# Nanobody design against an Enterobacteriaceae lipoprotein

Target lipoprotein, possibly a single domain of it: MKKILLALAIPLVLAGCKPGEEKAISLAKSEVAANLKDPASAQFRNVKVAKMMDADEGRVFAIVCGEINGKNGFGAYAGFHPFFVELNMKSKGMFSKGVDYTLGKHFLSSRETPPLPDYTERCQ

Starting nanobody, numbered sequentially along the chain: QVQLQESGGGLVQAGGSLRLSCAASGSIPSDSFMTWYRQAPGKQREWVATMFFEFFRWYASSVEGRFTLSRDNAKNTVYLQMNSLKPEDTAVYYCNLRPGKGKYWGQGTQVTVSS

This is the structural model for those sequences.
């Protein structure tokens, strides 16, 4: 009787083990901001998961797209610039909140207009 | 409905090479994932490699450096080049296509690597 309650808990933990869109966006924002002179100043808009694929054993591939605005060398915001980040994420296990990940191709435009075709192929 | 057909499996000695093909019955959308999985008898299915059309390629650590994905758009075919094969690569290899919301599986091709 009491051992059945432990079995019922297992499905809930399994359902929550893989990284989702919120984690993909958080990782992508952190990685893109790290390329700025002042990462803490980063502003984001239109950030989305453009592509996402669940694989076995808590593995998730994602492409995150968006726009970032950071302070230039004069301490002023120069405008929002497009970016994308490719992610290969894997949960550390059902009892861990952490995510192992590696970056694939990633891009931060120096211009407000994204270069084609790399951005178009990933983000549209 | 898309149909997938794997081919190119067989028996090979350790250290040898094989090239697997996954042919689709129609055009593969540019925004679809093509994935190879493998399953040895009595074991769980294992992710091997994933390709997102021309520019996104990921490999399991156990095969990285030995296996290479490629594609031929004119033939609607994705390839898995397997070099430096080991007995632990012995499995049925399946291709999987995810064009958006759908999932399509081939029936698999057997790869056997003898020592």
């Amino acid at each position: 009787m009491k051992k059945i309650l432990l079995a019922l808990a297992i499905p809930l933990v399994l359902a929550g083990c893989k990284p989702g869109e919120e984690k993909a966006i958080s990782l992508a924002k952190s990685e893109v901001a790290a390329n700025l002179k002042d990462p803490a100043s980063a502003q984001f808009r239109n950030v989305k998961v453009a592509k996402m694929m669940d694989a076995d054993e808590g593995r998730v591939f994602a492409i995150v797209c968006g726009e970032i605005n950071g302070k230039n060398g004069f301490g002023a915001y120069a405008g929002f610039h497009p970016f994308f980040v490719e992610l290969n994420m894997k949960s550390k296990g059902m009892f861990s909140k952490g995510v192992d990940y590696t970056l694939g191709k990633h891009f931060l435009s120096s211009r407000e207009t994204p270069p084609l075709p790399d951005y178009t192929e990933r983000c549209q | 409905q898309v149909q997938l057909q794997e081919s190119g499996g067989g028996l090979v000695q350790a250290g040898g090479s094989l090239r697997l093909s996954c042919a689709a019955s129609g055009s593969i959308p540019s925004d679809s994932f093509m994935t190879w999985y493998r399953q040895a008898p009595g074991k769980q299915r294992e992710w091997v490699a994933t390709m997102f059309f021309e520019f996104f390629r990921w490999y399991a650590s156990s095969v990285e450096g030995r296996f290479t994905l490629s594609r031929d758009n004119a033939k609607n075919t994705v390839y898995l080049q397997m070099n430096s094969l080991k007995p632990e690569d012995t499995a049925v290899y399946y291709c999987n296509l995810r064009p958006g919301k759908g999932k399509y599986w081939g029936q698999g091709t057997q790869v056997t690597v003898s020592s």

All structures and changes in binding described here are computer predictions, not laboratory measurements.

Design 1. Phe55→Asp, in the binder's CDR2, improves the modelled interface. The starting nanobody has no reliable placement on the target, whereas Asp55 lies against target Lys105 and forms salt bridges with it and Arg122. These charge pairs probably help locate the loop, despite the nearby negative charges of target Glu86 and Asp118. This becomes the best design so far.

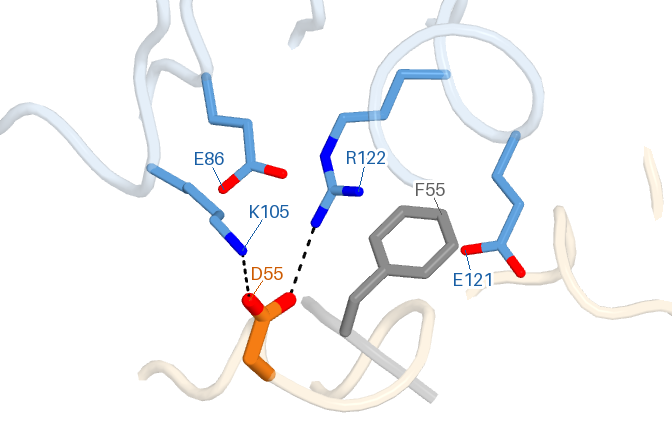
Phe55→Asp near target Glu86, Lys105, Glu121 and Arg122, with the old side chain gray, the new one orange and target residues blue. The close-ups each come from a single predicted structure, whose polar contacts are dashed; a bond that most other predictions lack is treated as absent in the text.

Design 2. With Phe33→Ile in CDR1, the modelled interface deteriorates sharply. Phe33 rests on target Lys51, Met53 and Phe61, all in strands, and with isoleucine the binder cannot be placed reliably. A smaller, branched side chain may cover this patch less well than a flat ring. The change is dropped.

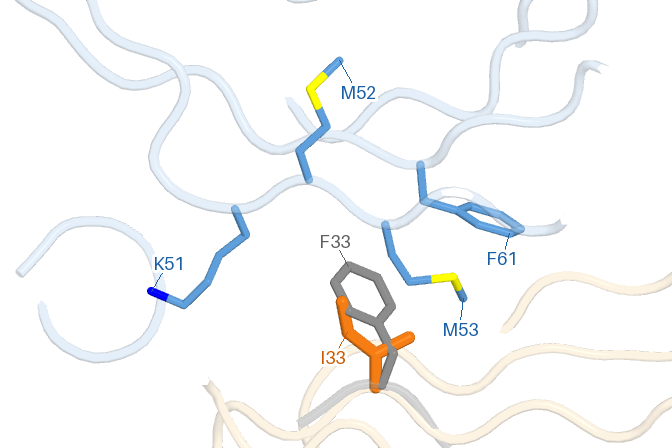
Phe33→Ile, laid onto the earlier design's pose, with target Lys51, Met53 and Phe61.

Design 3. Ser30→Tyr, also in CDR1, makes the modelled interface deteriorate. Serine has no consistent partner, while tyrosine reaches Glu121 in a target helix. The added contact does not explain the decline, and Ser30 stays.

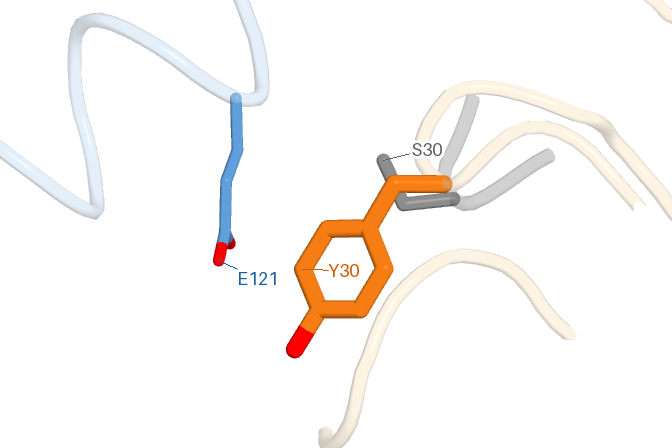
Ser30→Tyr beside target Glu121.

Design 4. After Thr50→Met in CDR2, the modelled interface deteriorates greatly. Thr50 touches the ring of target Phe61, but the methionine variant has no dependable binding position. The longer side chain may not fit the available space, and threonine is kept.

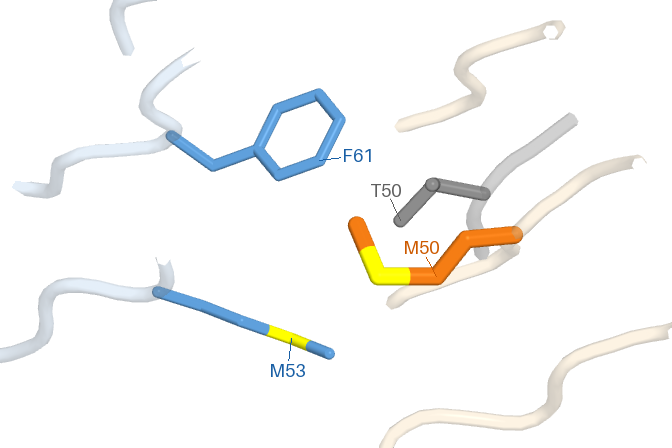
Thr50→Met with target Met53 and Phe61.

Design 5. Phe56→Ser in CDR2 improves the modelled interface substantially. The phenylalanine lies against target Phe61 and Glu86, whereas serine hydrogen-bonds to Glu86. Binder Trp58 now meets Glu86 and leaves target Thr102 and Leu103, and binder Asp55 is no longer close to Glu86's like charge. A small hydroxyl probably suits the carboxylate better than a nonpolar ring and lets the loop settle. The best design so far now carries Asp55 and Ser56.

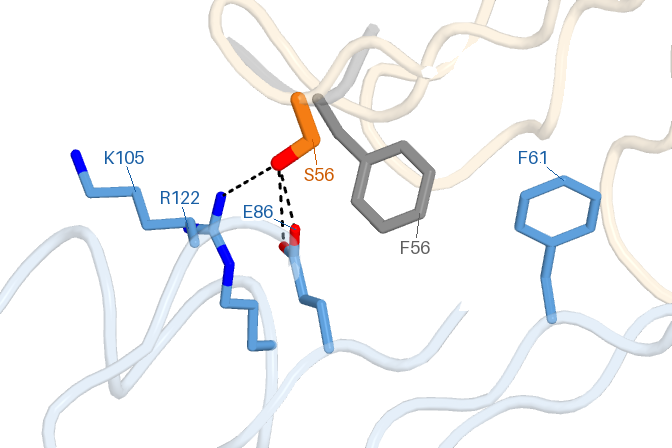
Phe56→Ser with target Phe61, Glu86, Lys105 and Arg122.

Design 6. The modelled interface deteriorates with Thr35→Gln in CDR1. Threonine only grazes target Met53, and glutamine makes fuller contact. Putting a polar amide against a nonpolar side chain may cost more than the contact returns. Thr35 remains.

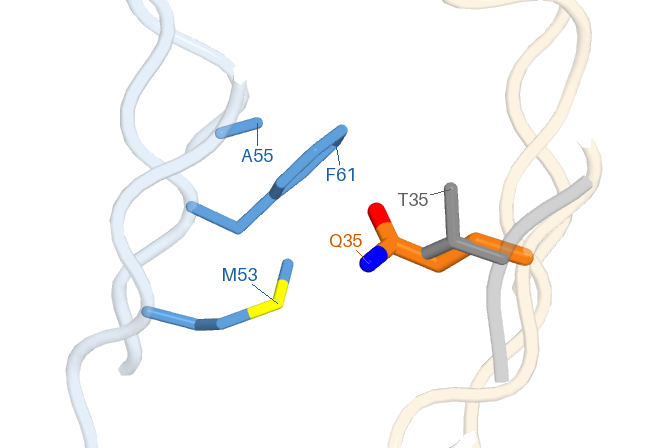
Thr35→Gln with target Met53, Ala55 and Phe61.

Design 7. Trp58→Ser in CDR2 causes the modelled interface to deteriorate severely. The tryptophan spreads across target Phe61, Glu86, Asn88 and Gly104, while serine offers only a hydrogen bond to Asn88. That bond and a new contact between binder Phe53 and target Ile63 apparently cannot replace the broad ring surface. Trp58 is retained.

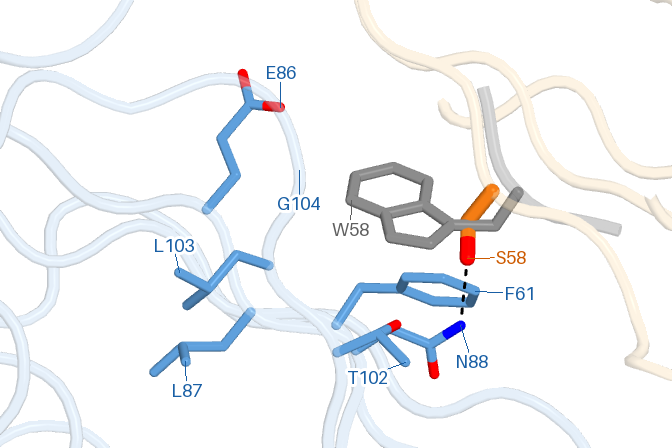
Trp58→Ser with target Phe61, Glu86, Asn88 and Gly104.

Design 8. With Phe33→Asp, the modelled interface deteriorates. Aspartate gives up the ring's contacts with target Met53 and Phe61 and forms a salt bridge to Lys51, while binder Asp31 loses its own bridge to that lysine. Binder Phe52 picks up Met53 and Phe61, and Trp47 reaches target Ala55, but Thr50 leaves Phe61. The likely net effect is a relocated salt bridge at the expense of aromatic packing. The change is not kept.

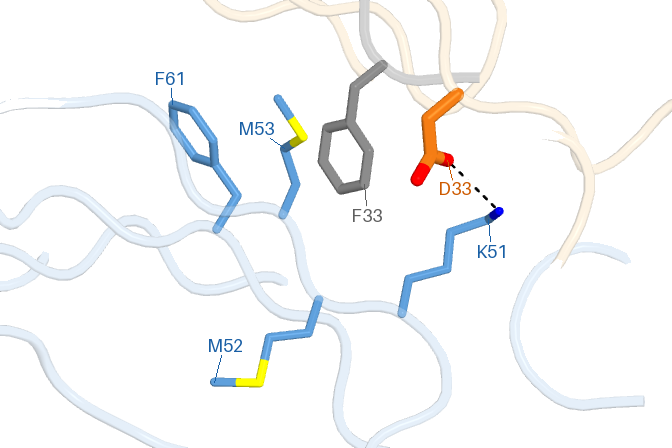
Phe33→Asp with target Lys51, Met53 and Phe61.

Design 9. Under Phe33→Ile/Trp58→Phe, the modelled interface deteriorates. Phe58 touches the same target residues as tryptophan, but Ile33 keeps only Met53 and loses Phe61. Binder Phe52 gains target Phe61, binder Phe53 gains Ile63, and Asp31 rests less on target Lys51. The weaker packing at position 33 is a plausible cause, though the pair does not separate the two effects. Neither change is carried forward.

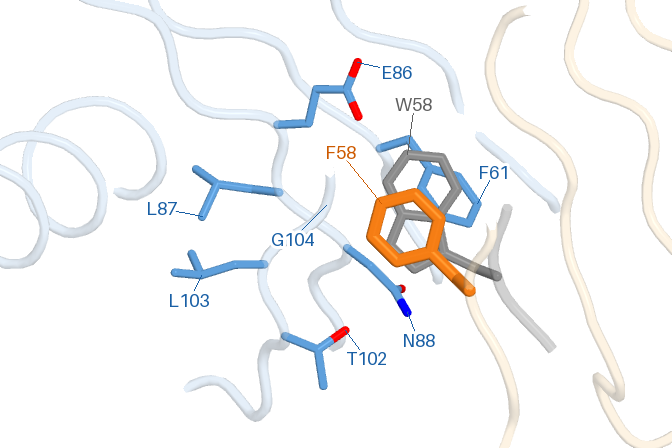
Trp58→Phe with target Phe61, Glu86, Asn88 and Gly104.

Design 10. Phe33→Ile/Asp55→Tyr also makes the modelled interface deteriorate. The binder shifts, with Ile33 touching target Met53, Ala55 and Phe61. Tyr55 lies against target Lys51, Ile63, Glu121 and Arg122 and hydrogen-bonds to the Glu121 backbone. Binder Phe52 gains contacts, but the salt bridges from Asp55 and Asp31 disappear, as does binder Phe53's contact with Glu121. The lost charge pairs may outweigh the new packing, although neither change can be blamed alone. Both are dropped.

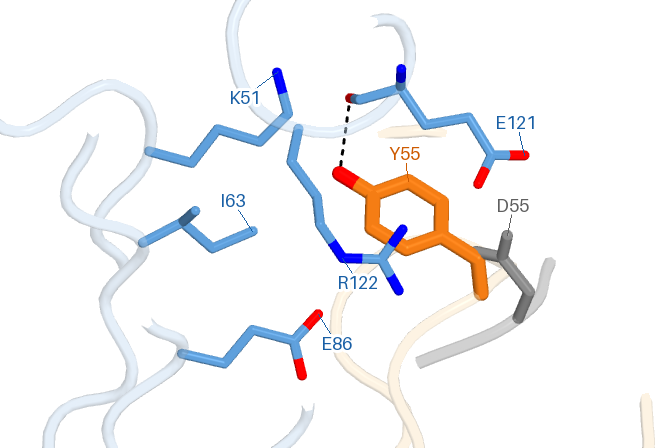
Asp55→Tyr, with the old binder laid onto the new pose, near target Lys51, Ile63, Glu121 and Arg122.

Design 11. Trp58→Asn leads the modelled interface to deteriorate heavily. Without the ring spanning target Phe61 to Gly104, the binder finds no convincing placement. As with serine, a small polar residue seems unable to cover this stretch of strands, so tryptophan stays.

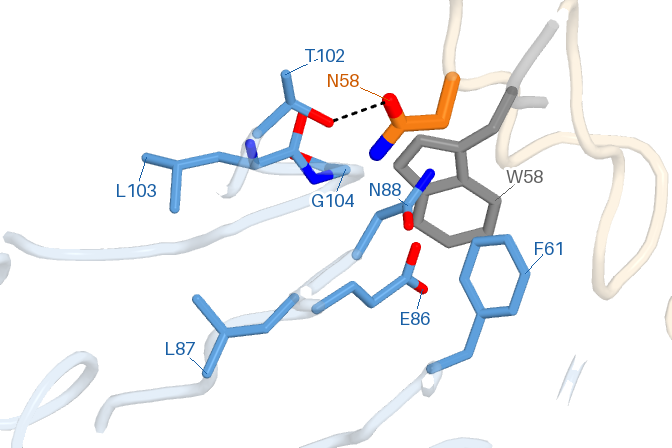
Trp58→Asn with target Phe61, Glu86, Asn88 and Gly104.

Design 12. The modelled interface deteriorates steeply on Phe33→Lys. The ring's packing on target Met53 and Phe61 gives way to an uncertain binding position. Lysine removes the aromatic surface and could bring a positive charge near target Lys51, both plausible penalties. Phe33 is kept.

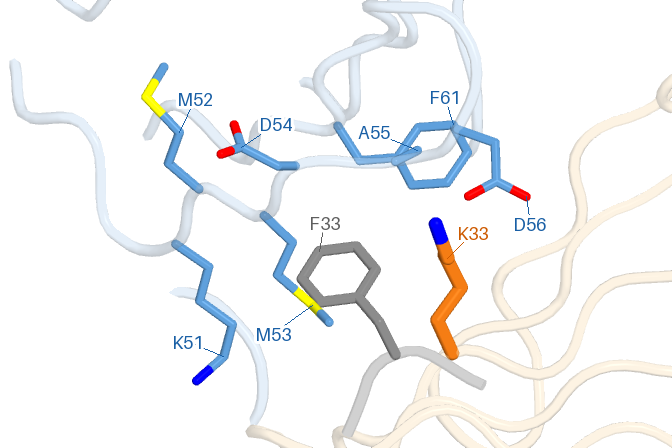
Phe33→Lys with target Lys51, Met53, Asp54 and Phe61.

Design 13. With Phe33→Asn/Phe53→Leu, the modelled interface deteriorates by a wide margin. Phe33 normally covers target Met53 and Phe61, while Phe53, in CDR2, leans on the helical target residues Glu121 and Arg122. With both rings gone, the binder cannot be positioned reliably. Their separate contributions are unresolved, and both phenylalanines stay.

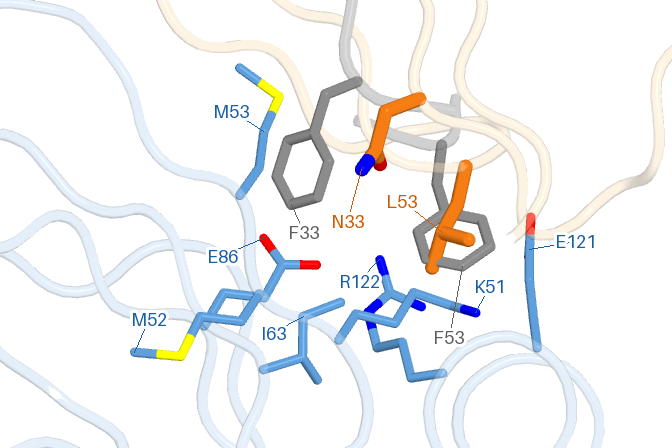
Phe33→Asn/Phe53→Leu with target Lys51, Met53, Glu121 and Arg122.

Design 14. Thr50→Met, now alongside Ser56, again makes the modelled interface deteriorate greatly. This time the binder keeps a defined position and methionine touches target Phe61, as threonine does. Binder Asp31 loses some contact with target Lys51, which hardly explains so large a decline. Poor accommodation of the longer side chain remains a possibility, and Thr50 stays.

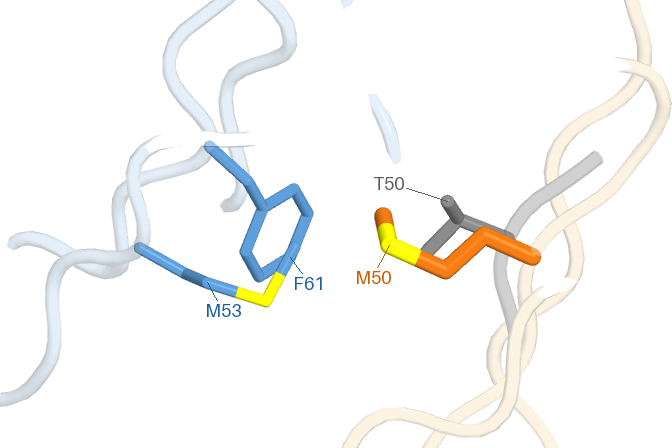
Thr50→Met beside target Met53 and Phe61.

Design 15. Following Thr35→Trp, the modelled interface deteriorates. In place of threonine's light touch on target Met53, tryptophan reaches Met53, Ala55 and Phe61. Binder Tyr37, Phe52 and Phe53 also gain target Asp56, Glu86 and Ile63, respectively. These gains do not account for the result, but the declines with both glutamine and tryptophan suggest that a small residue fits best. The change is discarded.

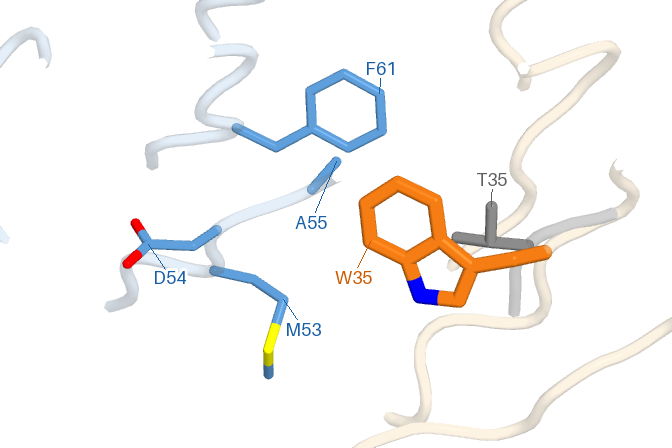
Thr35→Trp with target Met53, Asp54, Ala55 and Phe61.

Design 16. When Phe33→Ile is made alone alongside Ser56, the modelled interface deteriorates. Isoleucine holds target Met53 but loses Phe61. Binder Phe52 moves from target Lys51 to Phe61, Asp31 rests less on Lys51, and new contacts from binder Tyr37 and Phe53 do not compensate. Nonpolar character alone seems insufficient here. This change could also account for the declines in designs 9 and 10, leaving the effects of Phe58 and Tyr55 uncertain. Phe33 remains.

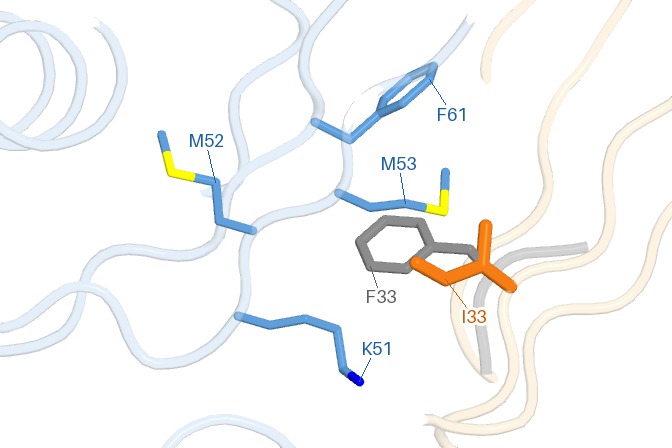
Phe33→Ile with target Lys51, Met53 and Phe61.

Design 17. Asp31→Ser in CDR1 leaves the modelled interface essentially unchanged. Aspartate forms a salt bridge with target Lys51, which serine only brushes, and binder Tyr37 gains a contact with target Ala55. The bridge appears dispensable, perhaps because water competes for these charges. With no clear gain, Asp31 is kept.

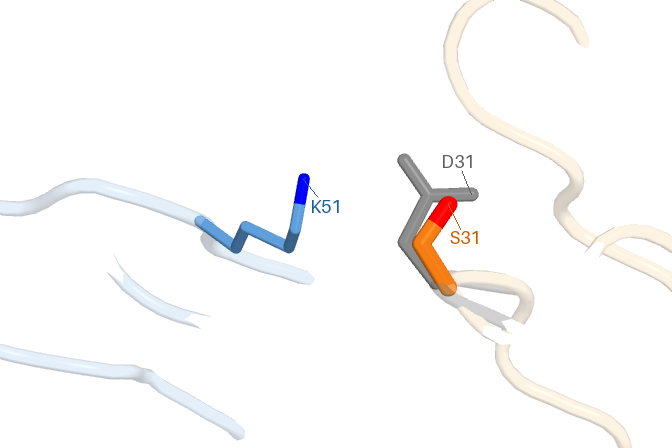
Asp31→Ser beside target Lys51.

Design 18. Arg98→Leu in CDR3 makes the modelled interface deteriorate. Arginine lies along target Met53 and hydrogen-bonds to the Asp54 backbone. Leucine makes no lasting contact, although binder Pro99 now touches Met53. A longer, unbranched side chain with a polar tip may suit this site better. Leucine is not adopted.

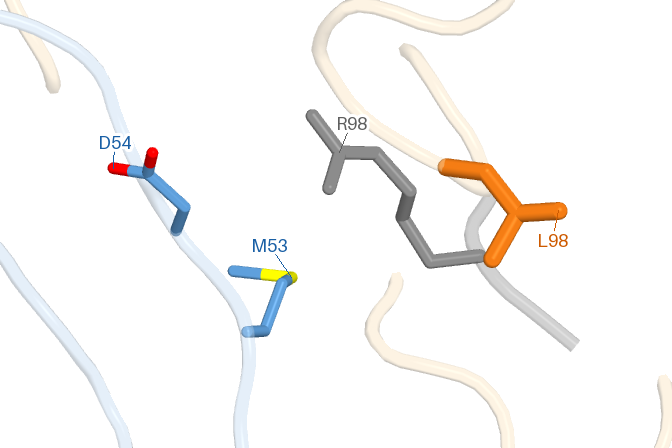
Arg98→Leu with target Met53 and Asp54.

Design 19. With Phe52→Tyr/Arg98→Gln, the modelled interface improves. Tyr52, in CDR2, preserves the ring's contacts with target Lys51 and Ile63 and adds Glu86, where a hydroxyl is a reasonable neighbour for the carboxylate. Gln98 loses arginine's hydrogen bond to the target backbone but, unlike leucine, stays against Met53. Neither change is tested alone, so the credit belongs to the pair, and both are kept.

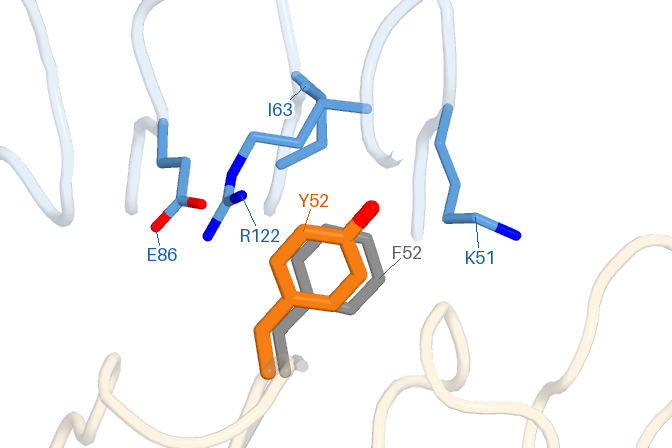
Phe52→Tyr with target Lys51, Ile63, Glu86 and Arg122.

Design 19 is the best overall, carrying Phe52→Tyr/Phe55→Asp/Phe56→Ser/Arg98→Gln. Its modelled interface is greatly improved over the start and is predicted with moderate confidence.

Final nanobody: QVQLQESGGGLVQAGGSLRLSCAASGSIPSDSFMTWYRQAPGKQREWVATMYFEDSRWYASSVEGRFTLSRDNAKNTVYLQMNSLKPEDTAVYYCNLQPGKGKYWGQGTQVTVSS

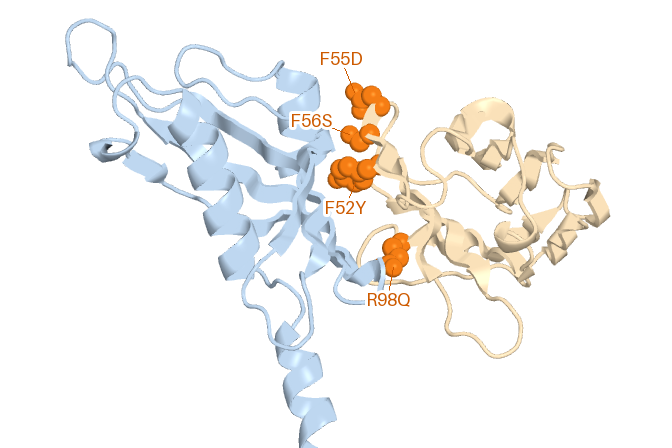
The whole final complex, with the target pale blue, the binder pale orange and side chains that differ from the start shown as orange spheres.

Against this target, the predictions favor aromatic cover of the strands around Met53 and Phe61. Binder Phe33 spans target Lys51, Met53, Phe61 and Ile63, and Trp58 covers target Phe61, Glu86, Asn88 and Gly104. Binder Tyr52 adds a ring against target Lys51, Ile63 and Glu86, while Phe53 meets the target helix at Glu121 and Arg122. The framework also takes part, with Trp47 against target Arg59 and Phe61, Tyr37 against Ala55, and Arg45 paired with Asp56, though these positions are untested.

Beside this patch, the predictions favor small, complementary polar residues in the binder. Asp55 pairs with target Lys105 and Arg122, and Ser56 hydrogen-bonds to Glu86 and the Lys105 backbone. Glutamine at binder position 98, in combination with Tyr52, maintains contact with target Met53, while position 31 tolerates aspartate or serine.

The models argue against replacing the binder's ring at 33, small polar residues at 58, phenylalanine at 55 or 56, and leucine at 98. They also favor keeping binder positions 30, 35 and 50 small, since every larger side chain tried there makes the modelled interface deteriorate, even when it touches more of the target.